# Antibody Fv variants against mannose-specific lectin 3

The target is the bulb-type lectin domain of mannose-specific lectin 3 from *Crocus vernus*.

Target sequence: NNVLLTGDVIHTDNQLSYESAAFVMQGDCNLVLYNEAGGFQSNTHGRGVDCTLRLNNRGQLEIHSANSNTPVWVYPRSVNTVRGNYAATLGPDQHVTIYGPAIWSTPAAA

Starting Fv, numbered sequentially along each chain: VH: QVQLVQSGAEVKKPGASVKVSCKGSGYTFSKYIIHWVRQAPGQRLEWIGEILPRLGLARYNQKFKGRVTLTVDISASTAYMELSSLRSEDTAVYYCAREDRRTASLDIWGQGTLVTVSS VL: DVVMTQSPLSLPVTPGEPASISCRSSQSVADEDGYLYLNWYLQKPGQSPQLLIYGSSNRASGVPDRFSGSGSGTDFTLKISRVEAEDVGVYYCMQALEIPWTFGQGTKVEIK

Predicted starting complex, target first:
Amino acid sequence: NNVLLTGDVIHTDNQLSYESAAFVMQGDCNLVLYNEAGGFQSNTHGRGVDCTLRLNNRGQLEIHSANSNTPVWVYPRSVNTVRGNYAATLGPDQHVTIYGPAIWSTPAAA
Amino acid sequence: QVQLVQSGAEVKKPGASVKVSCKGSGYTFSKYIIHWVRQAPGQRLEWIGEILPRLGLARYNQKFKGRVTLTVDISASTAYMELSSLRSEDTAVYYCAREDRRTASLDIWGQGTLVTVSS
Amino acid sequence: DVVMTQSPLSLPVTPGEPASISCRSSQSVADEDGYLYLNWYLQKPGQSPQLLIYGSSNRASGVPDRFSGSGSGTDFTLKISRVEAEDVGVYYCMQALEIPWTFGQGTKVEIK
């Protein structure tokens, strides 16, 4: 799976994957992108317990520790986005990109 | 008890490769990042890279770009470091070490493996 | 790469006296919340390094309370309040904020 939607959760030791690239919510609470370029890390290793990754309704990634009611990390830290549904995708360029908000969806089957 | 046990000393010629093993015991091997660090005679400790055992994903010191490969065998609870195109300046003691999940530190170290590169 | 610089590089001590080792980083090793990714290790003669201090000031399990660490974003100090014969070896600071993790040159502590 290479997509994290608003409201989805990536649990500890799980990841988004696309081919050889991975965006991992590690057991040390670090969020690390493994790719063939410069990679990325949140620099949150050692900073939480059983950390999870979420995407909020403003298009920000959040790392949550099981022992806290506030996120350990929010990225981007400050946004001027509208409330909506967003998608964080790991694609062929081996980067994670956040798109949104959703502009249109096909109608639900009644 | 938690420990990391490394393979024995190696003597190599320039241009050869060496593969050092690091076996973990007393803990759940797949849950902890394994780092590799070396120390040339009379020199400071030097970080080589790290590997996430569950996914076999590694990050490297760019200094060793293209010459180092880190791998794991989860079923054997063993990590490996392979260094190719050896040079005399690669003579060093090579250590594996476990990263603690809560402190961002190397809390358990292997005993070290001396690799000597001589012509 | 973050450059870690220790002083002194050689530190002869008399048993029972205090010792102090300085470590300076070329850039801050603090995260956004102020956590200091600074560790201290001791390598006794013929042994592997062992962790003494993590997070600048937290003693690792089993480390005697005569060891203490302090510091801020770029300047760090390890103190030994009363040096014992078993404390000889080379002390290294290390930053763990960014890869590559980098070590200082080491400070050799020995009995004079």
């Amino acid at each position: 799976n290479n997509v994290l939607l608003t409201g989805d959760v990536i649990h500890t030791d799980n990841q988004l994957s696309y081919e050889s690239a991975a965006f991992v919510m590690q057991g040390d609470c670090n969020l690390v992108l493994y790719n063939e370029a410069g990679g990325f890390q949140s620099n949150t290793h050692g900073r939480g317990v059983d950390c999870t990754l979420r995407l909020n309704n403003r298009g920000q990634l959040e790392i949550h520790s099981a022992n806290s009611n506030t996120p350990v990390w929010v990225y981007p830290r400050s946004v001027n986005t509208v409330r909506g549904n967003y998608a964080a995708t790991l694609g062929p360029d081996q980067h994670v990109t956040i798109y949104g908000p959703a502009i249109w969806s096909t109608p639900a089957a009644a | 008890q938690v420990q990391l046990v490394q393979s024995g000393a190696e003597v190599k010629k320039p241009g050869a490769s060496v593969k050092v093993s690091c076996k973990g015991s007393g803990y759940t091997f797949s849950k902890y990042i394994i780092h590799w660090v070396r120390q040339a005679p009379g020199q400071r400790l030097e970080w080589i890279g790290e590997i996430l055992p569950r996914l076999g994903l590694a990050r490297y010191n760019q200094k060793f770009k293209g010459r180092v490969t880190l791998t794991v065998d989860i079923s054997a609870s063993t990590a490996y470091m392979e260094l190719s195109s050896l040079r005399s300046e690669d003579t060093a003691v090579y250590y594996c070490a476990r990263e603690d999940r809560r402190t961002a530190s190397l809390d358990i170290w292997g005993q070290g493996t001396l690799v000597t590169v001589s012509s | 790469d973050v450059v870690m610089t220790q002083s002194p590089l050689s530190l002869p001590v008399t048993p029972g006296e205090p010792a102090s080792i300085s470590c300076r980083s070329s850039q801050s090793v603090a995260d956004e919340d102020g956590y200091l990714y600074l560790n201290w290790y001791l390598q006794k003669p013929g042994q592997s390094p062992q962790l003494l201090i993590y997070g600048s000031s937290n003693r690792a399990s089993g480390v005697p309370d005569r060891f203490s660490g302090s510091g801020s974003g770029t300047d760090f100090t390890l103190k030994i309040s009363r040096v014992e014969a078993e404390d000889v070896g080379v002390y290294y600071c290390m930053q763990a904020l960014e890869i590559p993790w980098t070590f200082g040159q080491g400070t050799k502590v020995e009995i004079k």

All structures and binding outcomes described here are computed predictions, not measurements.

## 1. VL E32S

VL E32S, in CDR-L1, gives far lower predicted affinity than the starting design. The glutamate lies against target R77 and forms a salt bridge with it. Serine has neither the charge nor the reach to do this, which may be why the model finds no reliable binding mode. The starting Fv remains the working design.

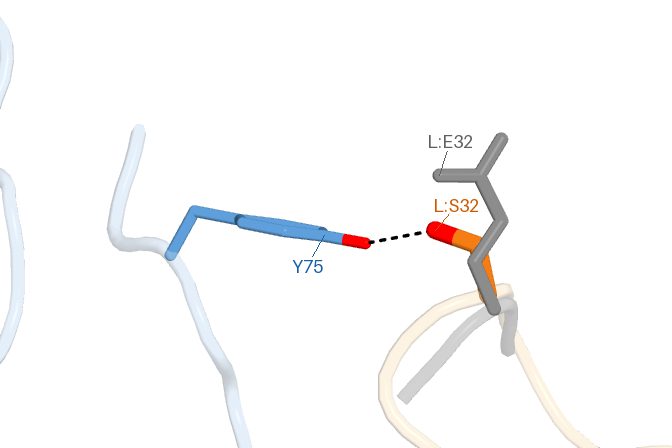
VL E32S with target Y75, showing the old side chain in gray, the new one in orange and the target in blue. Here and below, any dashes link polar atoms that lie close in one sampled model; some don't hold up in repeat predictions, and the text doesn't count them.

## 2. VH P53V, VH R54H and VL L97F

Combining VH P53V and R54H in CDR-H2 with VL L97F in CDR-L3 comes out far behind in the prediction. VH P53 has no consistent target contact, whereas VH R54 hydrogen-bonds to target Q15 and the D13 backbone. VL L97 rests on target N43 and bonds through its backbone to target Q41. The variant's placement is uncertain. Losing proline could loosen CDR-H2, and phenylalanine could crowd its site, but no mutation can be singled out.

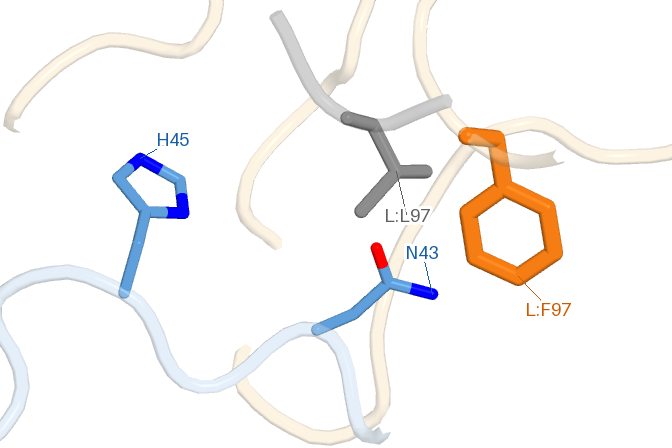
VL L97F with target N43 and H45.

## 3. VL Y37S

With VL Y37S, the Fv is much less likely to bind, by the model. This CDR-L1 tyrosine leans on target H45 and hydrogen-bonds to the backbone of target N43 and H45. Serine keeps a hydroxyl but probably cannot deliver it to that backbone, and it has no ring for packing. No convincing complex emerges.

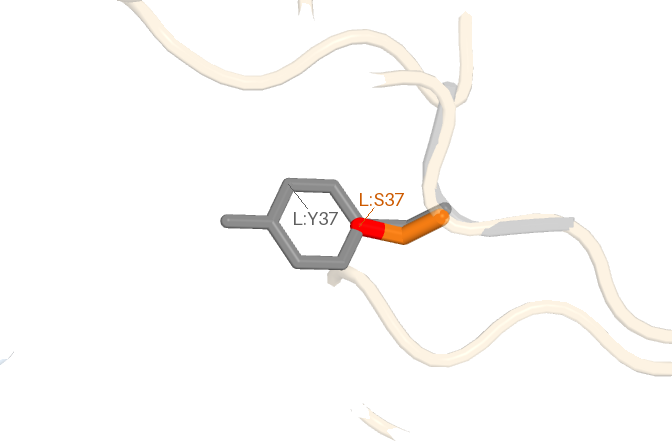
The site of VL Y37S.

## 4. VH R54H

On its own, VH R54H raises predicted affinity and enters the working design. Histidine keeps the packing against target D13 and the hydrogen bond to its backbone, while giving up the bond to target Q15. Elsewhere, VH L52 now meets target Q26 and Y34, and VH R102 reaches target V49. The compact ring may let the Fv settle more closely. The setback in variant 2 therefore seems to come from the accompanying mutations or from the combination.

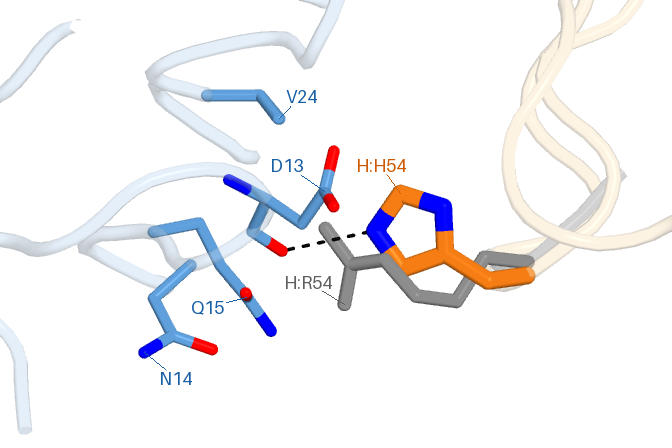
VH R54H with target D13, N14, Q15 and V24.

## 5. VH R101L, VL Y35S and VL Y37Q

The variant carrying VH R101L, VL Y35S and VL Y37Q is expected to be a far weaker binder than the new working design. VH R101, in CDR-H3, pairs with target D13 and covers target G27. VL Y35 lies along target R47, and VL Y37 holds the target backbone at N43 and H45. The replacements remove both charge and aromatic surface, and the model cannot dock the result with confidence. Variant 3 suggests that losing VL Y37 could be enough.

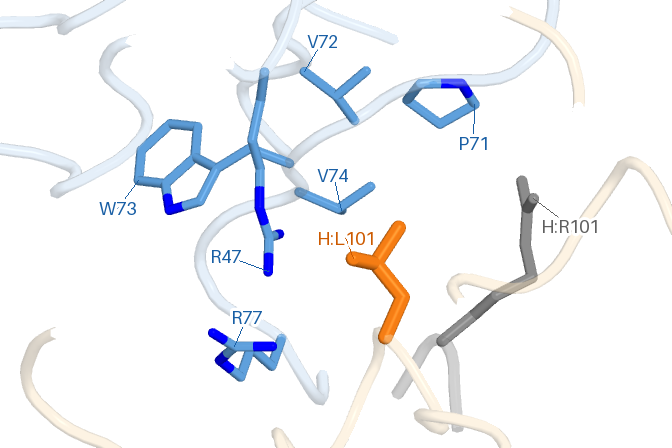
VH R101L with target R47, P71, V72, W73, V74 and R77.

## 6. VH I33R, VH L57Y and VH R102H

Predicted affinity falls sharply with VH I33R, L57Y and R102H. In the working design, VH I33 in CDR-H1 only grazes target Q26 and D28, VH L57 sits against target Y34, and VH R102 touches target V49. An arginine near target D28 looks complementary, yet the variant has no dependable pose. Extra bulk at VH 33 or 57 is a possible cause, though neither is tested alone.

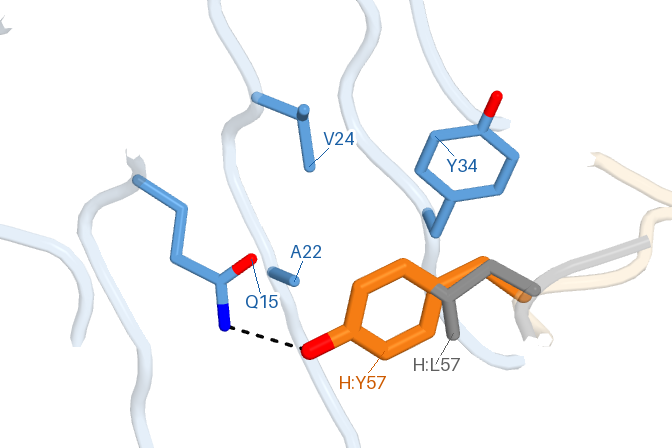
VH L57Y with target Q15, A22, V24 and Y34.

## 7. VH H54S, VH R101T and VL E32D

Together, VH H54S, VH R101T and VL E32D are expected to hurt badly. VH H54 and R101 engage target D13, through its backbone and its charge respectively, while VL E32 forms a salt bridge with target R77. Every replacement is shorter, including the aspartate that preserves the negative charge. Lost reach is a plausible explanation, but the modelled complex is too uncertain to show which contacts survive.

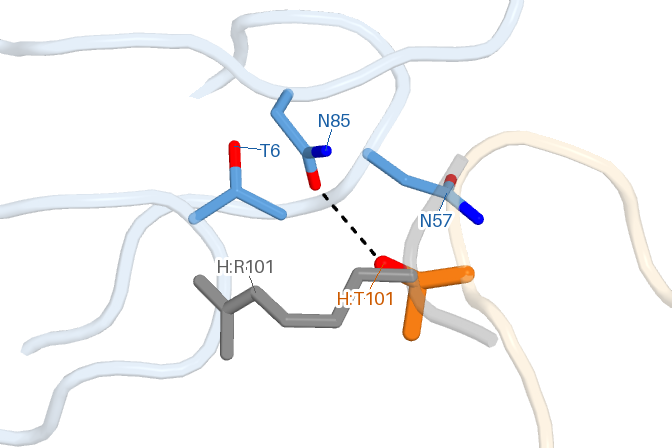
VH R101T with target T6, N57 and N85.

## 8. VH L52S, VH E99N and VL D33Q

The prediction puts VH L52S, VH E99N and VL D33Q far behind the working design. VH L52 supplies packing against target Q26 and Y34, and VL D33 makes salt bridges to target R47 and R77. VH E99 sits close to the like-charged target D28, so neutralizing it should ease repulsion. Any such benefit is presumably outweighed by lost packing and charge pairing, although there is no trustworthy pose to confirm this.

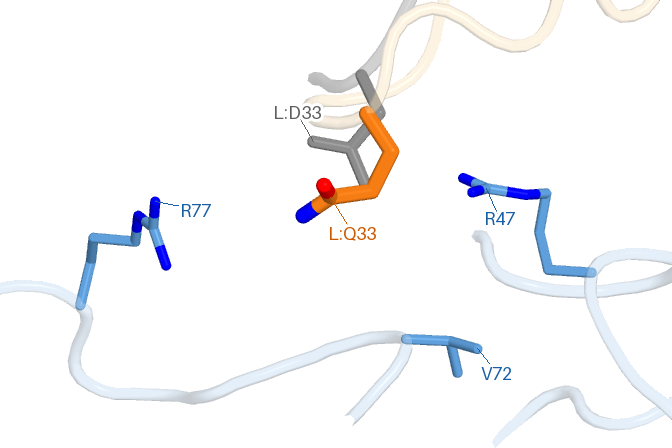
VL D33Q with target R47, V72 and R77.

## 9. VH R102F

VH R102F leaves predicted affinity about the same and is not carried forward. Phenylalanine rests against target V49 just as arginine does. This CDR-H3 position appears to offer packing surface, with little need for a positive charge.

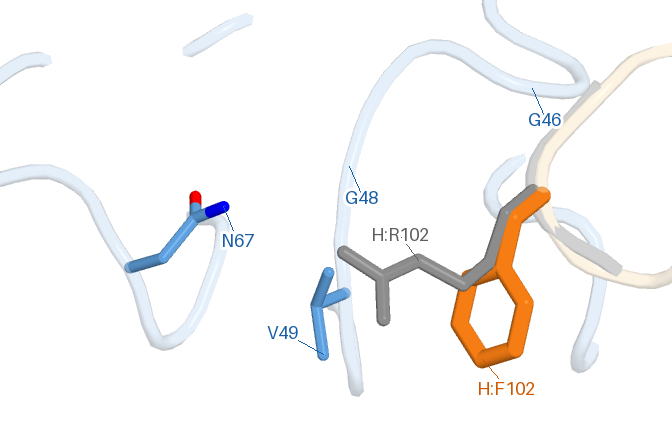
VH R102F with target G46, G48, V49 and N67.

## 10. VH E99H, VL Y37T and VL E98N

A weaker binder is expected from VH E99H, VL Y37T and VL E98N. VH H99 replaces the like-charge pairing with a hydrogen bond and packing against target D28. VL T37, however, loses the tyrosine's backbone bonds and only brushes target H45, while VL N98 stays at the fringe of target Q41. VL E32 gains contacts with target Y75 and R77, but VH L52 leaves target Q26 and VH R102 leaves target V49. Losing the tyrosine probably costs more than the histidine returns.

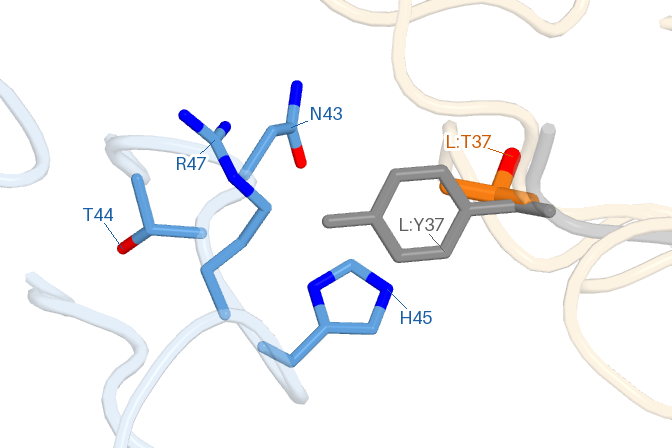
VL Y37T with target N43, T44, H45 and R47.

## 11. VH R59Q

By the model, VH R59Q makes binding far less likely. This CDR-H2 arginine stretches across target V32 and Y34 and hydrogen-bonds to target Q41. Glutamine can also donate hydrogen bonds, but it may be too short to do both jobs. The Fv no longer finds a well-defined position.

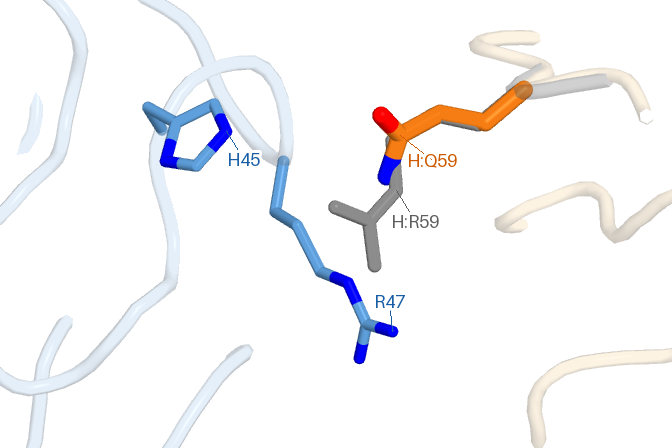
VH R59Q with target H45 and R47.

## 12. VH I33L

VH I33L comes out slightly ahead in the prediction and joins the working design. Where isoleucine only skims target Q26 and D28, leucine makes closer contact with D28, perhaps because its branch lies farther from the backbone. The salt bridge between VH R101 and target D13 is lost, which may limit the gain.

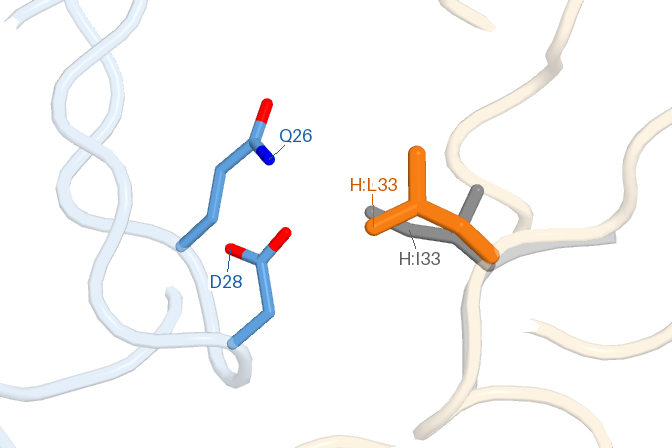
VH I33L with target Q26 and D28.

## 13. VH E50W, VH R59M and VL Y35Q

With VH E50W, VH R59M and VL Y35Q, predicted affinity is much lower. VH E50 has only marginal contact with target Y34, and tryptophan may not fit in its place. Methionine could mimic the packing of VH R59 on target V32 and Y34, but cannot donate a hydrogen bond to target Q41. Glutamine removes the VL Y35 ring from target R47. No credible complex is modelled, and these possible costs cannot be separated.

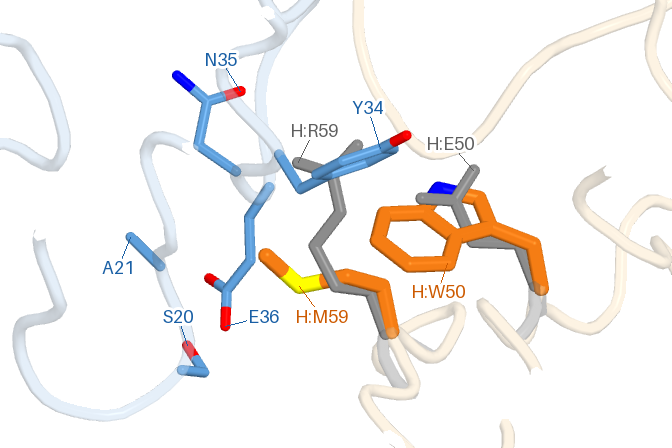
VH R59M and E50W with target S20, A21, Y34, N35 and E36.

## 14. VH E99Q, VH R102Y and VL A96D

The set of VH E99Q, VH R102Y and VL A96D is expected to help, and all three pass into the working design. VH Q99 hydrogen-bonds to target D28, where glutamate presented a like charge. VH Y102 keeps the contact with target V49, and VL D96 keeps its backbone bond to target H45. VH R101 regains its salt bridge with target D13, while VL L97 loses its bond to target Q41. Relief of repulsion at target D28 is the simplest explanation, but no variant isolates it.

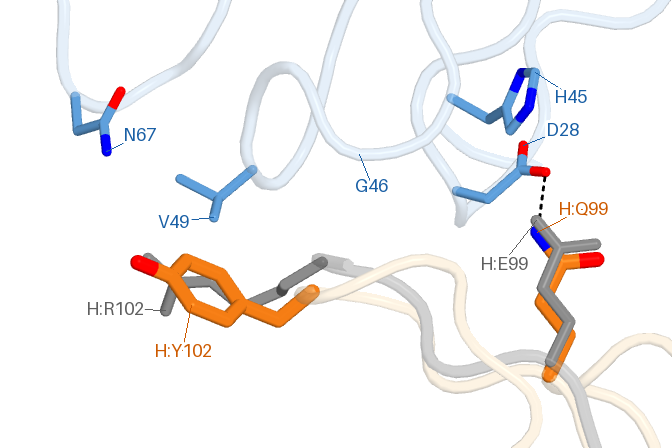
VH R102Y and E99Q with target D28, H45, G46, V49 and N67.

## 15. VL I99L

VL I99L, in CDR-L3, comes out level in the prediction and is not kept. Isoleucine has no lasting target contact, and leucine only just reaches target Q41. VL L97 gains a backbone bond to target N43, but VL D33 loses its packing on target R47 and VL Y37 loses its bond to the target H45 backbone. These shifts appear to cancel.

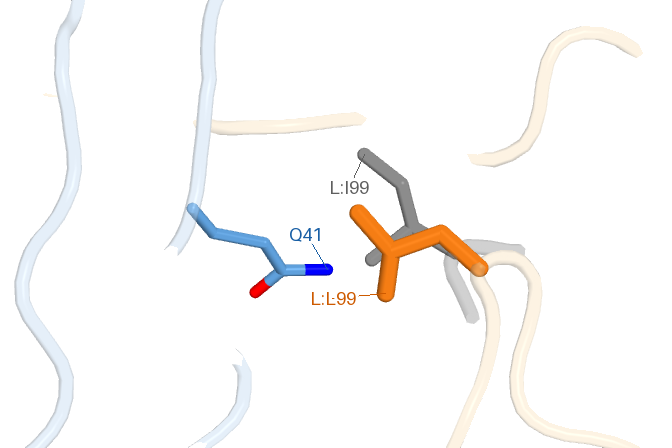
VL I99L with target Q41.

## 16. VH A104G

Predicted affinity is essentially unchanged by VH A104G, so alanine stays. Its methyl group rests on target H45, whereas glycine makes only glancing contact with target H45 and G46. VH L33 and Q99 pick up packing against target D28, and VL D96 adds a hydrogen bond to target H45. In exchange, packing is lost between VH L52 and target Y34 and between VL D33 and target R47. The interface seems to readjust without net benefit.

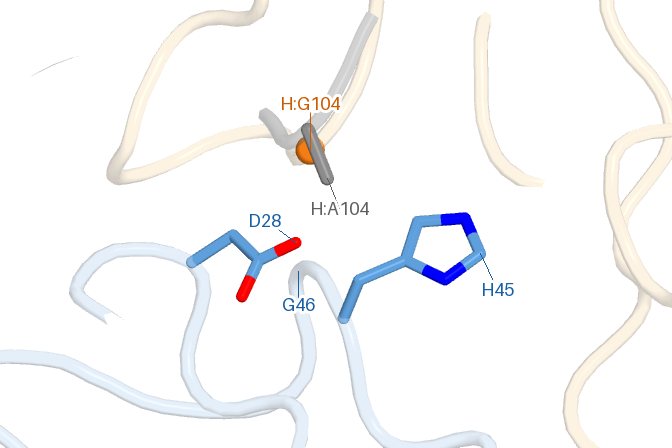
VH A104G with target D28, H45 and G46.

## The resulting design

Variant 14 is the best overall, with far higher predicted affinity than the start and a confidently modelled interface. It carries VH I33L, R54H, E99Q and R102Y, together with VL A96D.

Final sequence: VH: QVQLVQSGAEVKKPGASVKVSCKGSGYTFSKYLIHWVRQAPGQRLEWIGEILPHLGLARYNQKFKGRVTLTVDISASTAYMELSSLRSEDTAVYYCARQDRYTASLDIWGQGTLVTVSS VL: DVVMTQSPLSLPVTPGEPASISCRSSQSVADEDGYLYLNWYLQKPGQSPQLLIYGSSNRASGVPDRFSGSGSGTDFTLKISRVEAEDVGVYYCMQDLEIPWTFGQGTKVEIK

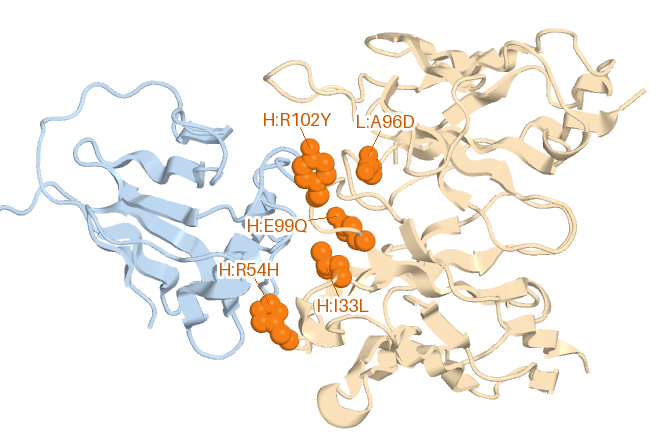
The whole final complex, with the target in pale blue, the Fv in pale orange and the side chains that differ from the start as orange spheres.

## What this target wants from a binder

In CDR-L1, the predictions favor acidic side chains at VL 31, 32 and 33 facing target R47 and R77, with VL Y35 alongside target R47. They also favor tyrosine at VL 37, where it reaches the target backbone at N43 and H45. Single mutations support VL E32 and Y37, while the case for the others rests on contacts or combined mutations.

In CDR-H2, the preferred arrangement places leucines at VH 52, 55 and 57 over the surface around target V24 and Y34. Histidine is favored over arginine at VH 54, beside target D13, while VH 59 calls for a long arginine that can both pack and bond to target Q41.

Near target D28, the best model has a neutral hydrogen-bond donor at VH 99, and leucine has a slight edge at VH 33. VH R101 complements target D13. VH 102 accepts arginine or an aromatic ring against target V49, and VH 104 and VL 99 tolerate the conservative changes tried.

The predictions argue most clearly against shortening VL E32, VL Y37 or VH R59. More tentatively, they discourage an acid facing target D28 and added bulk at VH 33, 50 or 57.